Client: The target is NirD, the small subunit of nitrite reductase from Pseudomonadota, possibly just one domain of it. The enzyme reduces nitrite to ammonia. The starting binder is a minibinder, a small designed protein of 94 residues.
Target sequence: MMWKNICKASELDQDQGVSVTVEGKEIGVFLVDEKPYAIADICPHAYARLSQGFVDGDTVECPLHEAVFEIKTGKCTKGPGSDVTIYPIQIVDGQVQIQL
Starting binder sequence: GRVFVKIYPPSDAIQQLAIDVLEKNGRVIRIKEKEDEKGNIKIKMAGIKIYSPKLISTVPIKFEYKDGELEVVIYKSPSPYFQGILPKLIKVLN

The predicted pose of the binder on its target:
């Protein structure tokens, strides 16, 4: 398992997720308390991107169907229920890195 | 990418004009408000839905009152429909 660079840390924003595609997987990257987190970007309830959703601290709400997910764990805490995959992530030398 | 616009003095009227541009050129899905510890509204996040035959996407836009200004952050979308909206939005904000 190797770390892959996916974006610059300066592209991250605490109020909005960033969408990246890595090896065919669509991943939403979020900043919570100045730490990066990575979750599957496609909401399991509809084709919508969680990275385009409404962030409130450590949660993100799907922009189409109002399901709410904990960013740190991928758990669906509101709505009809499937959790999203989380991915190991780190920042090294200004680069955001992820393991698939 | 992001586009930053700062409005001084802060203006609810200019904020509403920007939301009206969004509604006329896309569908405003929701406005979400974030409050400080005393319940005062400090941040509004608007999301617009942009349809095309090839794309379904949303574009968040943040309106924040701070430091005596209205700050607007537009989180760019690659959608061609959004690229047509951006100049109209900037015109109202300037």
């Amino acid at each position: 398992m190797m770390w892959k660079n996916i974006c610059k840390a300066s592209e991250l924003d605490q109020d909005q997720g960033v969408s990246v595609t890595v090896e065919g997987k669509e991943i939403g990257v979020f900043l919570v308390d100045e730490k990066p987190y990575a979750i599957a970007d496609i909401c399991p309830h509809a084709y919508a991107r969680l990275s385009q959703g409404f962030v409130d601290g450590d949660t993100v709400e799907c922009p189409l169907h109002e399901a709410v997910f904990e960013i740190k764990t991928g758990k669906c805490t509101k709505g009809p229920g499937s959790d999203v995959t989380i991915y190991p992530i780190q920042i090294v030398d200004g680069q955001v890195q992820i393991q698939l | 990418g992001r586009v930053f616009v700062k409005i001084y003095p802060p203006s609810d009227a200019i904020q509403q004009l920007a939301i009206d541009v969004l509604e006329k050129n896309g569908r405003v899905i929701r406005i979400k408000e974030k409050e400080d510890e005393k319940g005062n509204i400090k941040i509004k996040m608007a999301g617009i839905k942009i349809y095309s035959p090839k794309l379904i996407s949303t574009v968040p836009i943040k309106f924040e009152y701070k430091d005596g200004e209205l700050e607007v952050v537009i989180y760019k979308s690659p959608s061609p429909y959004f690229q047509g909206i951006l100049p109209k939005l900037i015109k109202v904000l300037n």
What does the binding site look like?

Consultant: It is a largely acidic surface with a few nonpolar patches. Target strands supply Phe54, Asp56 and Glu61, while loops supply Asp13, Asp15, Gln16, Gln52 and the stretch from Cys62 to Glu66. The binder answers mainly with strands 2, 3 and 4. Its Arg30 and Lys32 pair with target Glu61 and lie against Phe54, its Lys62 pairs with Asp15, and its Tyr75 hydrogen-bonds to Asp13. All structures and binding effects discussed here are calculated predictions; none has been measured in a laboratory.

Client: The first candidate carries threonine 58 to valine, on strand 4. What does the original residue do?

Consultant: Thr58 packs on target Pro63 and hydrogen-bonds to Gln52 through both its backbone and its side chain. With valine, the modelled interaction is essentially unchanged, so the parent sequence stays as it is. Val58 keeps the backbone hydrogen bond and the Pro63 contact but loses the side-chain hydrogen bonds. Perhaps valine's nonpolar surface makes up for them.

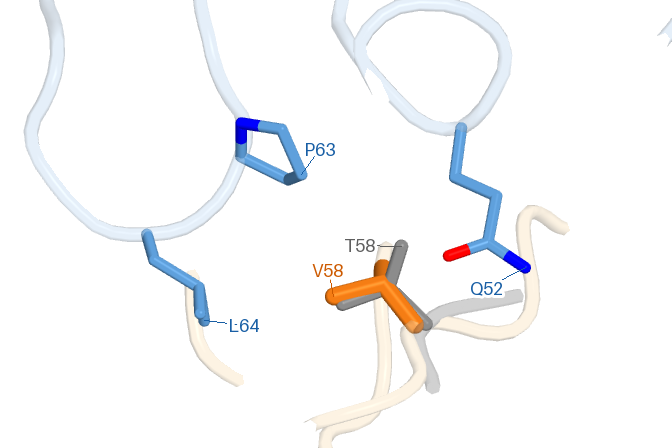
Threonine 58 to valine beside target Gln52, Pro63 and Leu64, with the old side chain gray, the new one orange and target residues blue. Throughout, dashed lines are the polar contacts of just the one model drawn; the text goes by what most predictions agree on, which may be fewer bonds.

Client: Now two mutations together: isoleucine 31 to lysine on strand 2 and alanine 46 to leucine on strand 3.

Consultant: In the parent sequence, Ile31 has no lasting contact with the target, and Ala46 only grazes Phe54. The pair is predicted to impair binding, and the parent sequence is kept. The model gives no reliable placement for either new side chain, so the contacts offer no explanation, and the two effects can't be separated.

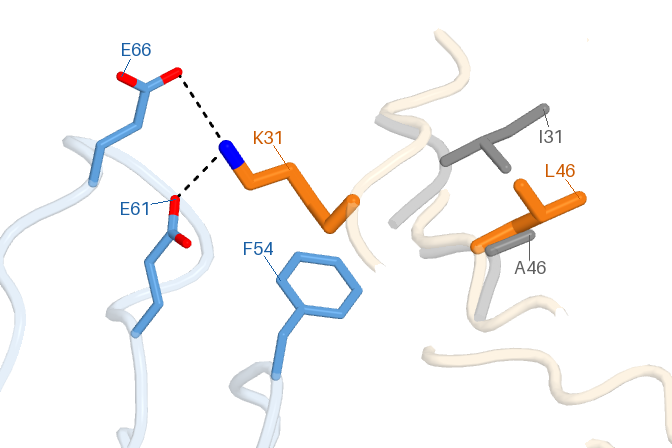
Isoleucine 31 to lysine and alanine 46 to leucine, shown with target Phe54, Glu61 and Glu66.

Client: What about threonine 58 to isoleucine combined with serine 77 to asparagine, in a loop?

Consultant: Thr58 has the Gln52 and Pro63 contacts already described, while Ser77 touches nothing steadily. By the computed score this candidate is level with the parent sequence, which remains in place. Ile58 keeps the backbone hydrogen bond to Gln52 and the packing on Pro63, and Asn77 just reaches Gln52. As with valine, added nonpolar surface may offset the lost side-chain hydrogen bonds, though the second mutation blurs the comparison.

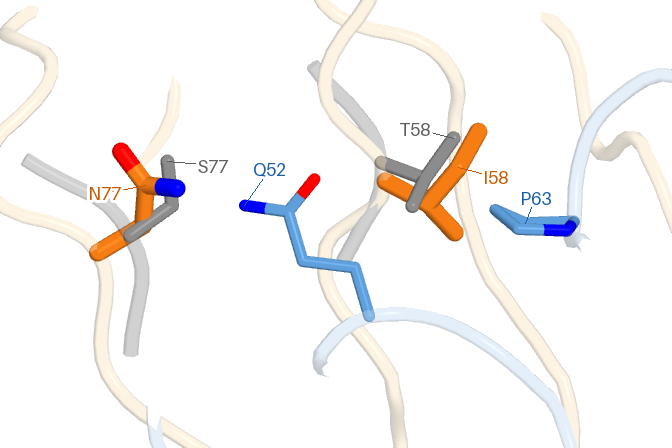
Threonine 58 to isoleucine and serine 77 to asparagine, shown with target Gln52 and Pro63.

Client: Next is proline 60 to methionine, on strand 4.

Consultant: Pro60 packs on target Gln16 and Gln52. Replacing it is predicted to improve binding, and the mutation enters the parent sequence. Met60 stays on Gln16 but exchanges Gln52 for Phe54. Elsewhere, Arg30 and Lys34 lose hydrogen bonds to the target's backbone, while Lys49 gains one. A likely reason for the net gain is that methionine's long, flexible, nonpolar side chain suits the aromatic Phe54.

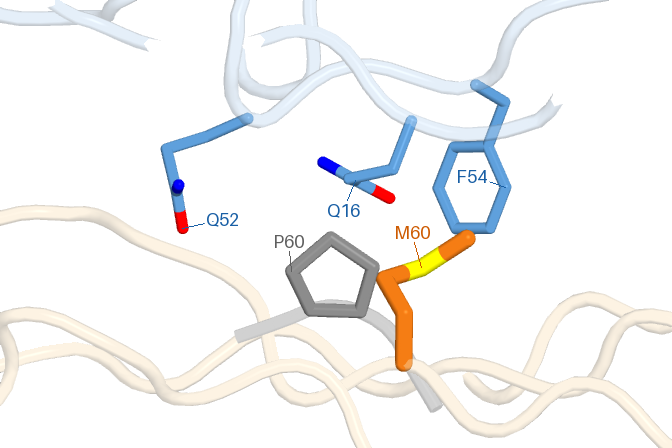
Proline 60 to methionine, shown with target Gln16, Gln52 and Phe54.

Client: With Met60 in place, consider methionine 45 to histidine on strand 3 plus proline 78 to tyrosine in a loop.

Consultant: Met45 packs on target Asp15, and Pro78 packs on Gln52. The modelled interface deteriorates with this pair, so neither mutation is carried forward. His45 still packs on Asp15, but Tyr78 has no steady contact. The lost Gln52 contact may contribute, although nothing here isolates either mutation.

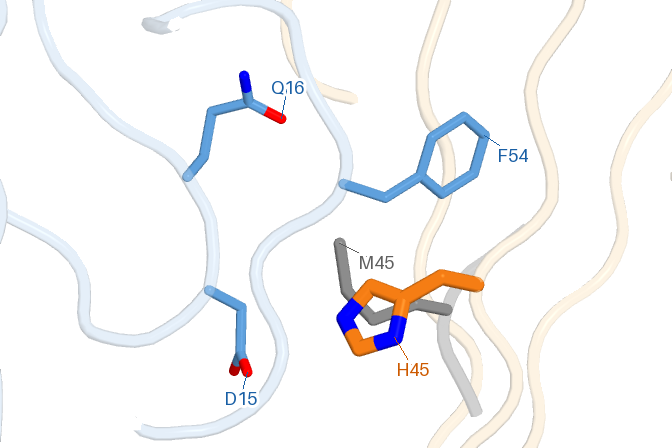
Methionine 45 to histidine, shown with target Asp15, Gln16 and Phe54.

Client: Alanine 46 to leucine comes up again, this time alone.

Consultant: In this parent sequence, Ala46 makes no steady contact with the target. The candidate is inferior by the predicted score, and alanine stays. Leu46 has no dependable modelled position, so the contacts don't say why the larger side chain is unwelcome here.

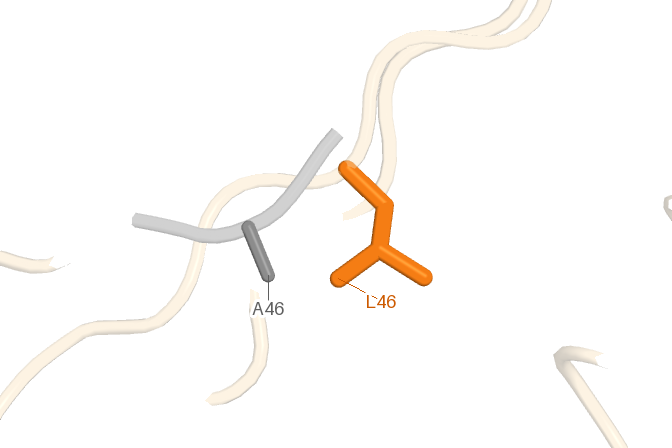
Alanine 46 to leucine, with no target residue close enough to be drawn.

Client: Isoleucine 31 to lysine also returns, now with lysine 44 to methionine on strand 3.

Consultant: Neither Ile31 nor Lys44 has a steady target contact beforehand. Together the mutations make the modelled interaction stronger, and both join the parent sequence. Met44 now packs on Phe54, and Lys31 lightly touches it. Arg30 also regains side-chain hydrogen bonds to the backbone of Cys62 and Pro63. Nonpolar contact between Met44 and Phe54 is a plausible contributor, but the pair can't be split into separate effects.

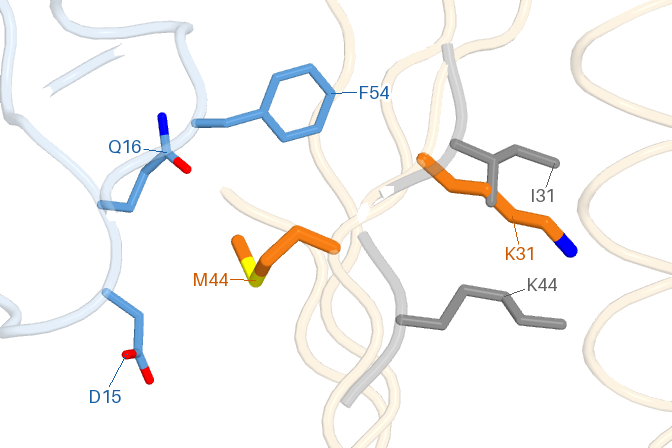
Lysine 44 to methionine and isoleucine 31 to lysine, with the old binder laid onto the new pose beside target Asp15, Gln16 and Phe54.

Client: With Lys31 and Met44 present, what does alanine 46 to leucine do?

Consultant: Ala46 now packs on Phe54, which it didn't do in the previous parent sequence. This time the mutation is predicted to improve binding, and Leu46 is carried forward. It packs on both Phe54 and Pro63, probably because leucine offers more nonpolar surface than alanine. The same mutation scores differently in two backgrounds, so a side chain's value depends on its neighbours.

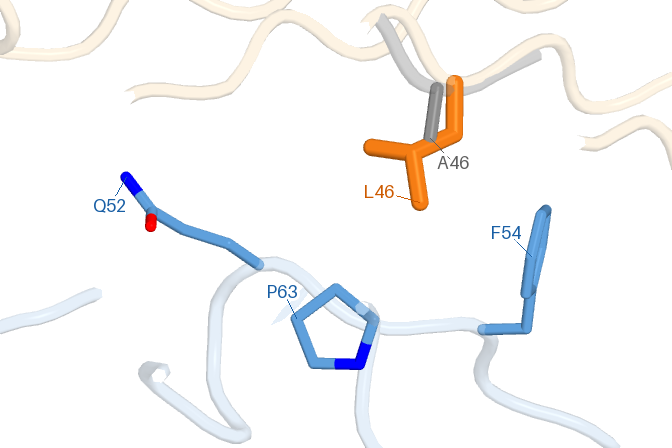
Alanine 46 to leucine, shown with target Gln52, Phe54 and Pro63.

Client: The next candidate has three mutations: isoleucine 50 to valine on strand 3, and leucine 55 to valine and threonine 58 to valine on strand 4.

Consultant: Ile50 only brushes target Leu64, Leu55 touches nothing steadily, and Thr58 packs on and hydrogen-bonds to Gln52. The modelled interface improves, and all three valines enter the parent sequence. Val50 and Val55 behave much as their predecessors did. Val58 keeps its packing on Gln52 without the hydrogen bond, and Pro78 now packs there too. That extra contact may help, but this candidate doesn't show which mutation matters.

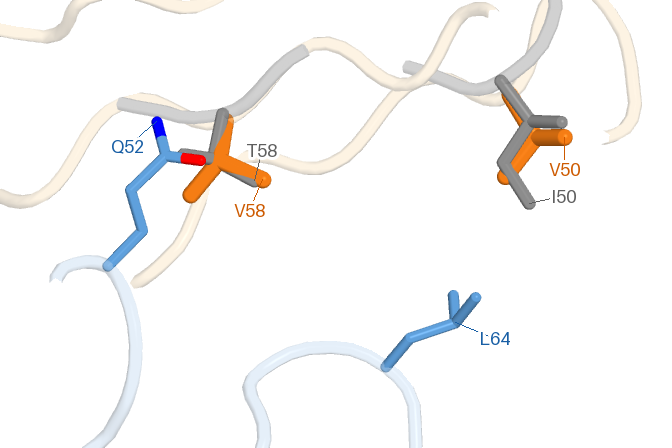
Threonine 58 to valine and isoleucine 50 to valine, shown with target Gln52 and Leu64.

Client: Now tyrosine 75 to histidine, on strand 5.

Consultant: Tyr75 hydrogen-bonds to target Asp13 and packs on both Asp13 and Gln16. Histidine is predicted to impair binding severely, so tyrosine stays. The model finds no trustworthy placement for His75. One inference is that the smaller ring, which lacks tyrosine's hydroxyl, can't replace both kinds of contact.

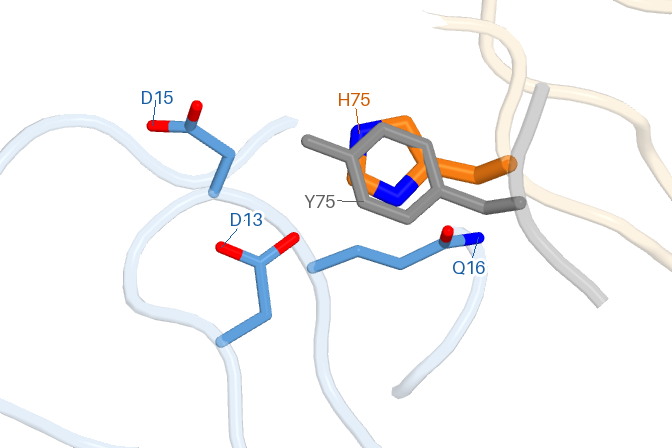
Tyrosine 75 to histidine, shown with target Asp13, Asp15 and Gln16.

Client: Another triple: lysine 31 to phenylalanine and lysine 32 to valine on strand 2, with proline 53 to isoleucine in a loop.

Consultant: Lys31 grazes target Phe54, Lys32 packs on Phe54 and forms a salt bridge with Glu61, and Pro53 lightly touches Tyr47. The modelled interaction becomes much weaker, and the parent sequence is retained. None of the new residues is placed reliably. Valine can't supply the positive charge that Lys32 offers Glu61, which may be part of the problem, but three mutations are entangled here.

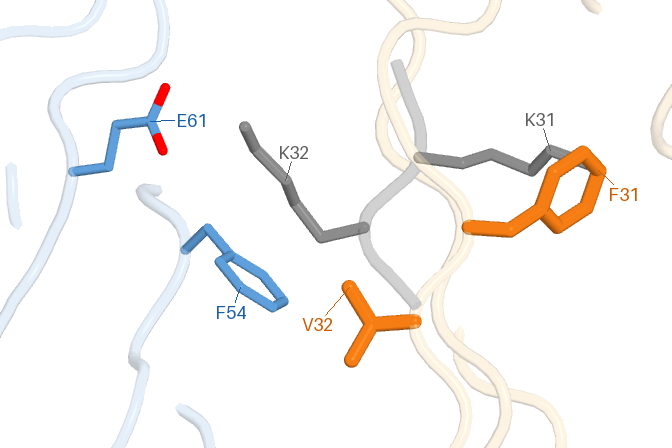
Lysine 32 to valine and lysine 31 to phenylalanine, shown with target Phe54 and Glu61.

Client: How does methionine 44 to phenylalanine compare?

Consultant: Met44 packs on target Asp15 and Phe54. Phenylalanine is inferior by the computed score, so methionine remains. Phe44 keeps both contacts, while Pro78 loses its packing on Gln52. The local contacts therefore don't account for the drop; a bulkier, stiffer ring may simply fit less well.

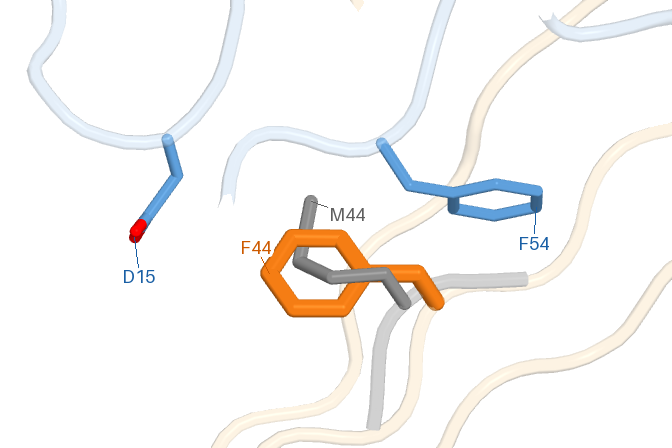
Methionine 44 to phenylalanine, shown with target Asp15 and Phe54.

Client: Then arginine 30 to valine on strand 2, together with lysine 62 to methionine on strand 4.

Consultant: Arg30 packs on Phe54, forms a salt bridge with Glu61, and hydrogen-bonds through its side chain to the backbone of Cys62 and Pro63. Lys62 packs on and pairs with Asp15. Predicted binding falls sharply, and neither mutation is kept. Val30 has no steady contact, and Met62 still packs on Asp15 but without a salt bridge. Lys31 takes over the Phe54 and Glu61 contacts that Lys32 gives up. Removing two positive charges from an acidic site is a reasonable explanation, though the shares of the two mutations are unknown.

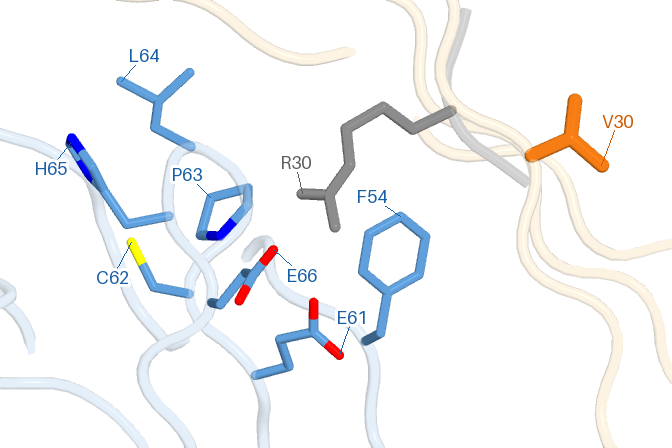
Arginine 30 to valine, shown with target Phe54, Glu61, Cys62, Pro63, Leu64, His65 and Glu66.

Client: What if leucine 46 goes back to alanine?

Consultant: Leu46 packs on Phe54 and Pro63. The reversal is predicted to impair binding by a large margin, so leucine stays. Ala46 has no reliable modelled position, but its smaller side chain offers less nonpolar surface for those two target residues.

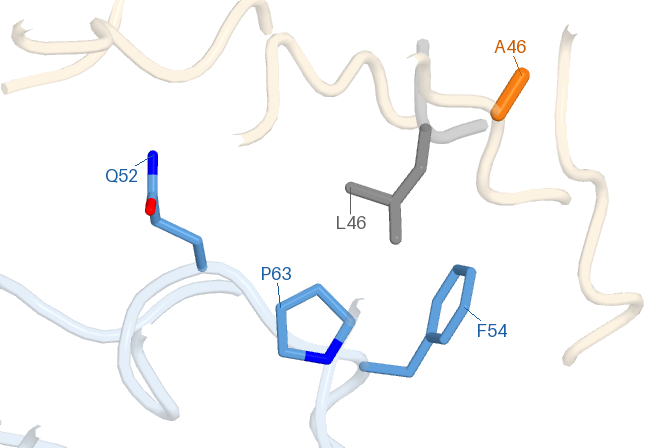
Leucine 46 to alanine, with the variant laid onto the earlier design's pose beside target Gln52, Phe54 and Pro63.

Client: Arginine 30 to methionine, by itself?

Consultant: The contacts at stake are the same: Phe54, Glu61, and the backbone of Cys62 and Pro63. The modelled interface deteriorates greatly, and the parent sequence stands. Met30 packs on Phe54 and Pro63, but the whole pose shifts, and Lys34 and Lys42 lose their salt bridges with Asp56 and Asp15. Methionine can cover nonpolar surface, yet it has no charge for Glu61, which probably matters here.

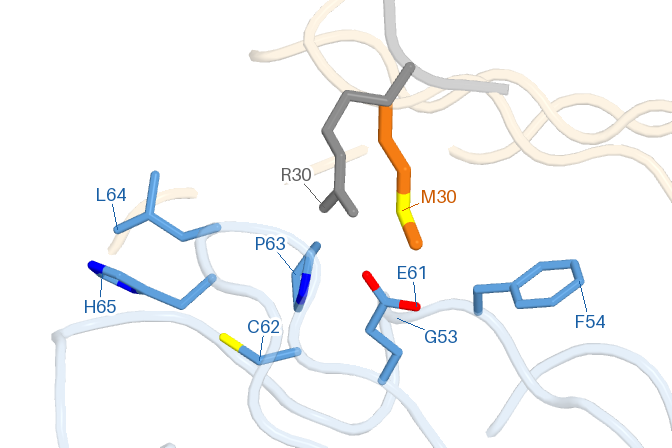
Arginine 30 to methionine, shown with target Gly53, Phe54, Glu61, Cys62, Pro63, Leu64 and His65.

Client: And valine 58 back to threonine?

Consultant: Val58 packs on target Gln52. Restoring threonine makes the modelled interaction far weaker, so valine is retained. Thr58 does hydrogen-bond to Gln52, but Lys42 and Tyr75 lose packing on Asp15 and Asp13, and Ser77 loses its own hydrogen bond to Gln52. In this background, the polar contact apparently doesn't repay what is lost around it.

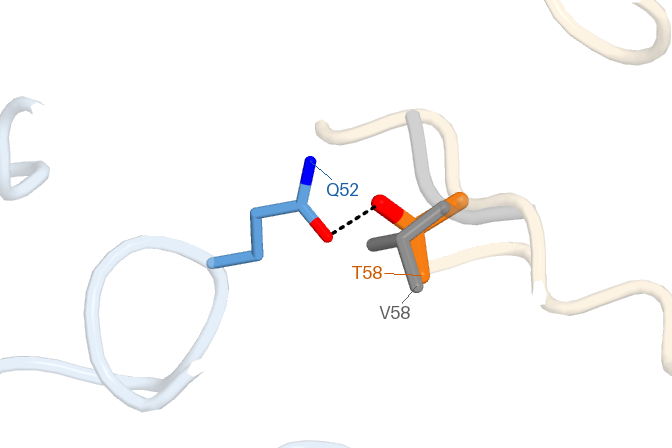
Valine 58 to threonine, shown with target Gln52.

Client: One more triple: lysine 32 to arginine and lysine 34 to methionine on strand 2, plus methionine 44 to leucine on strand 3.

Consultant: Lys32 packs on Phe54 and pairs with Glu61, Lys34 pairs with Asp56, and Met44 packs on Asp15 and Phe54. The predicted score barely moves, so the parent sequence is unchanged. Arg32 keeps its contacts and adds a salt bridge with Glu66. Met34 packs on Asp56 without a salt bridge, and Leu44 keeps only Phe54. The charge interactions gained and lost may roughly cancel.

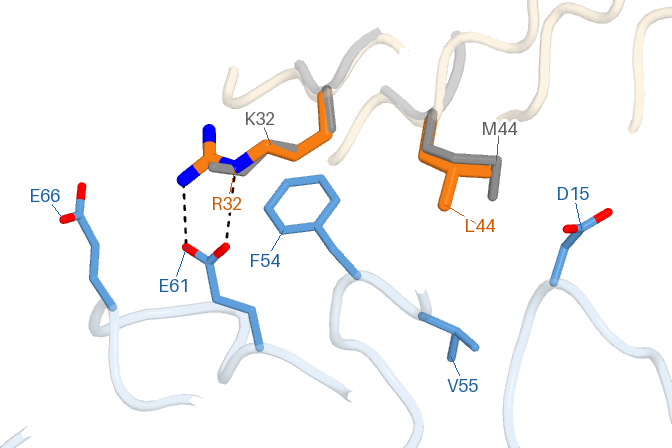
Lysine 32 to arginine and methionine 44 to leucine, shown with target Asp15, Phe54, Val55, Glu61 and Glu66.

Client: Which sequence comes out best overall?

Consultant: It is the parent sequence from the three-valine candidate, carrying Lys31, Met44, Leu46, Val50, Val55, Val58 and Met60. It is predicted to bind far better than the starting binder, with a confidently modelled interface.
Final binder sequence: GRVFVKIYPPSDAIQQLAIDVLEKNGRVIRKKEKEDEKGNIKIMMLGIKVYSPKVISVVMIKFEYKDGELEVVIYKSPSPYFQGILPKLIKVLN

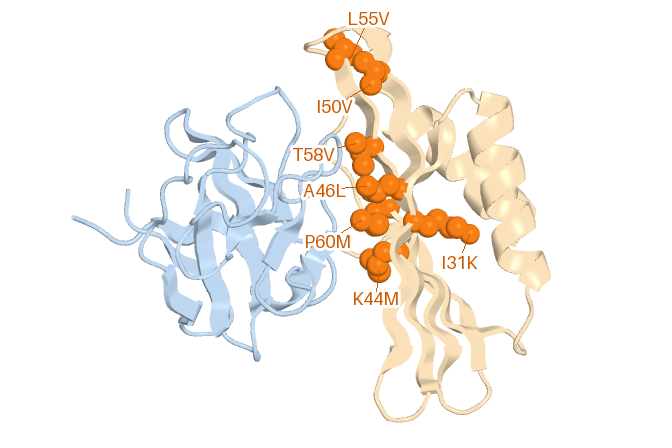
The whole final complex, with the target pale blue, the binder pale orange and the side chains that differ from the start as orange spheres.

Client: So what does this target want from a binder?

Consultant: The predictions favor positive charge around a nonpolar centre. Position 30 wants arginine: methionine alone costs a great deal, and so does valine alongside a second mutation. Position 32 appears to need a positive side chain facing Glu61, since arginine is tolerated within a triple while valine belongs to a triple that fares badly. Lys62 pairs with Asp15, but its mutation is never isolated. Lys34 may be more replaceable, as methionine there sits in a triple with no net change.

Around Phe54, flexible nonpolar side chains do well. Methionine at 60 is favored over proline. Methionine at 44 arrives in a helpful pair, phenylalanine there is worse, and leucine looks acceptable within a triple. Leucine at 46 pays off only once Lys31 and Met44 are present, after which alanine is a poor substitute.

Near Gln52, position 58 tolerates valine or threonine in the starting binder but strongly favors valine in the final one. At position 75, tyrosine is much preferred to histidine beside Asp13 and Gln16.

What to avoid, then, is stripping positive charge from the acidic rim, trading Tyr75 for a smaller ring, or assuming that an added hydrogen bond always helps. Glu64 also deserves a look: it sits near Asp15 with the same negative charge, and no candidate tests a replacement. Finally, a mutation that fails once may merit another try after its neighbours change, as position 46 shows.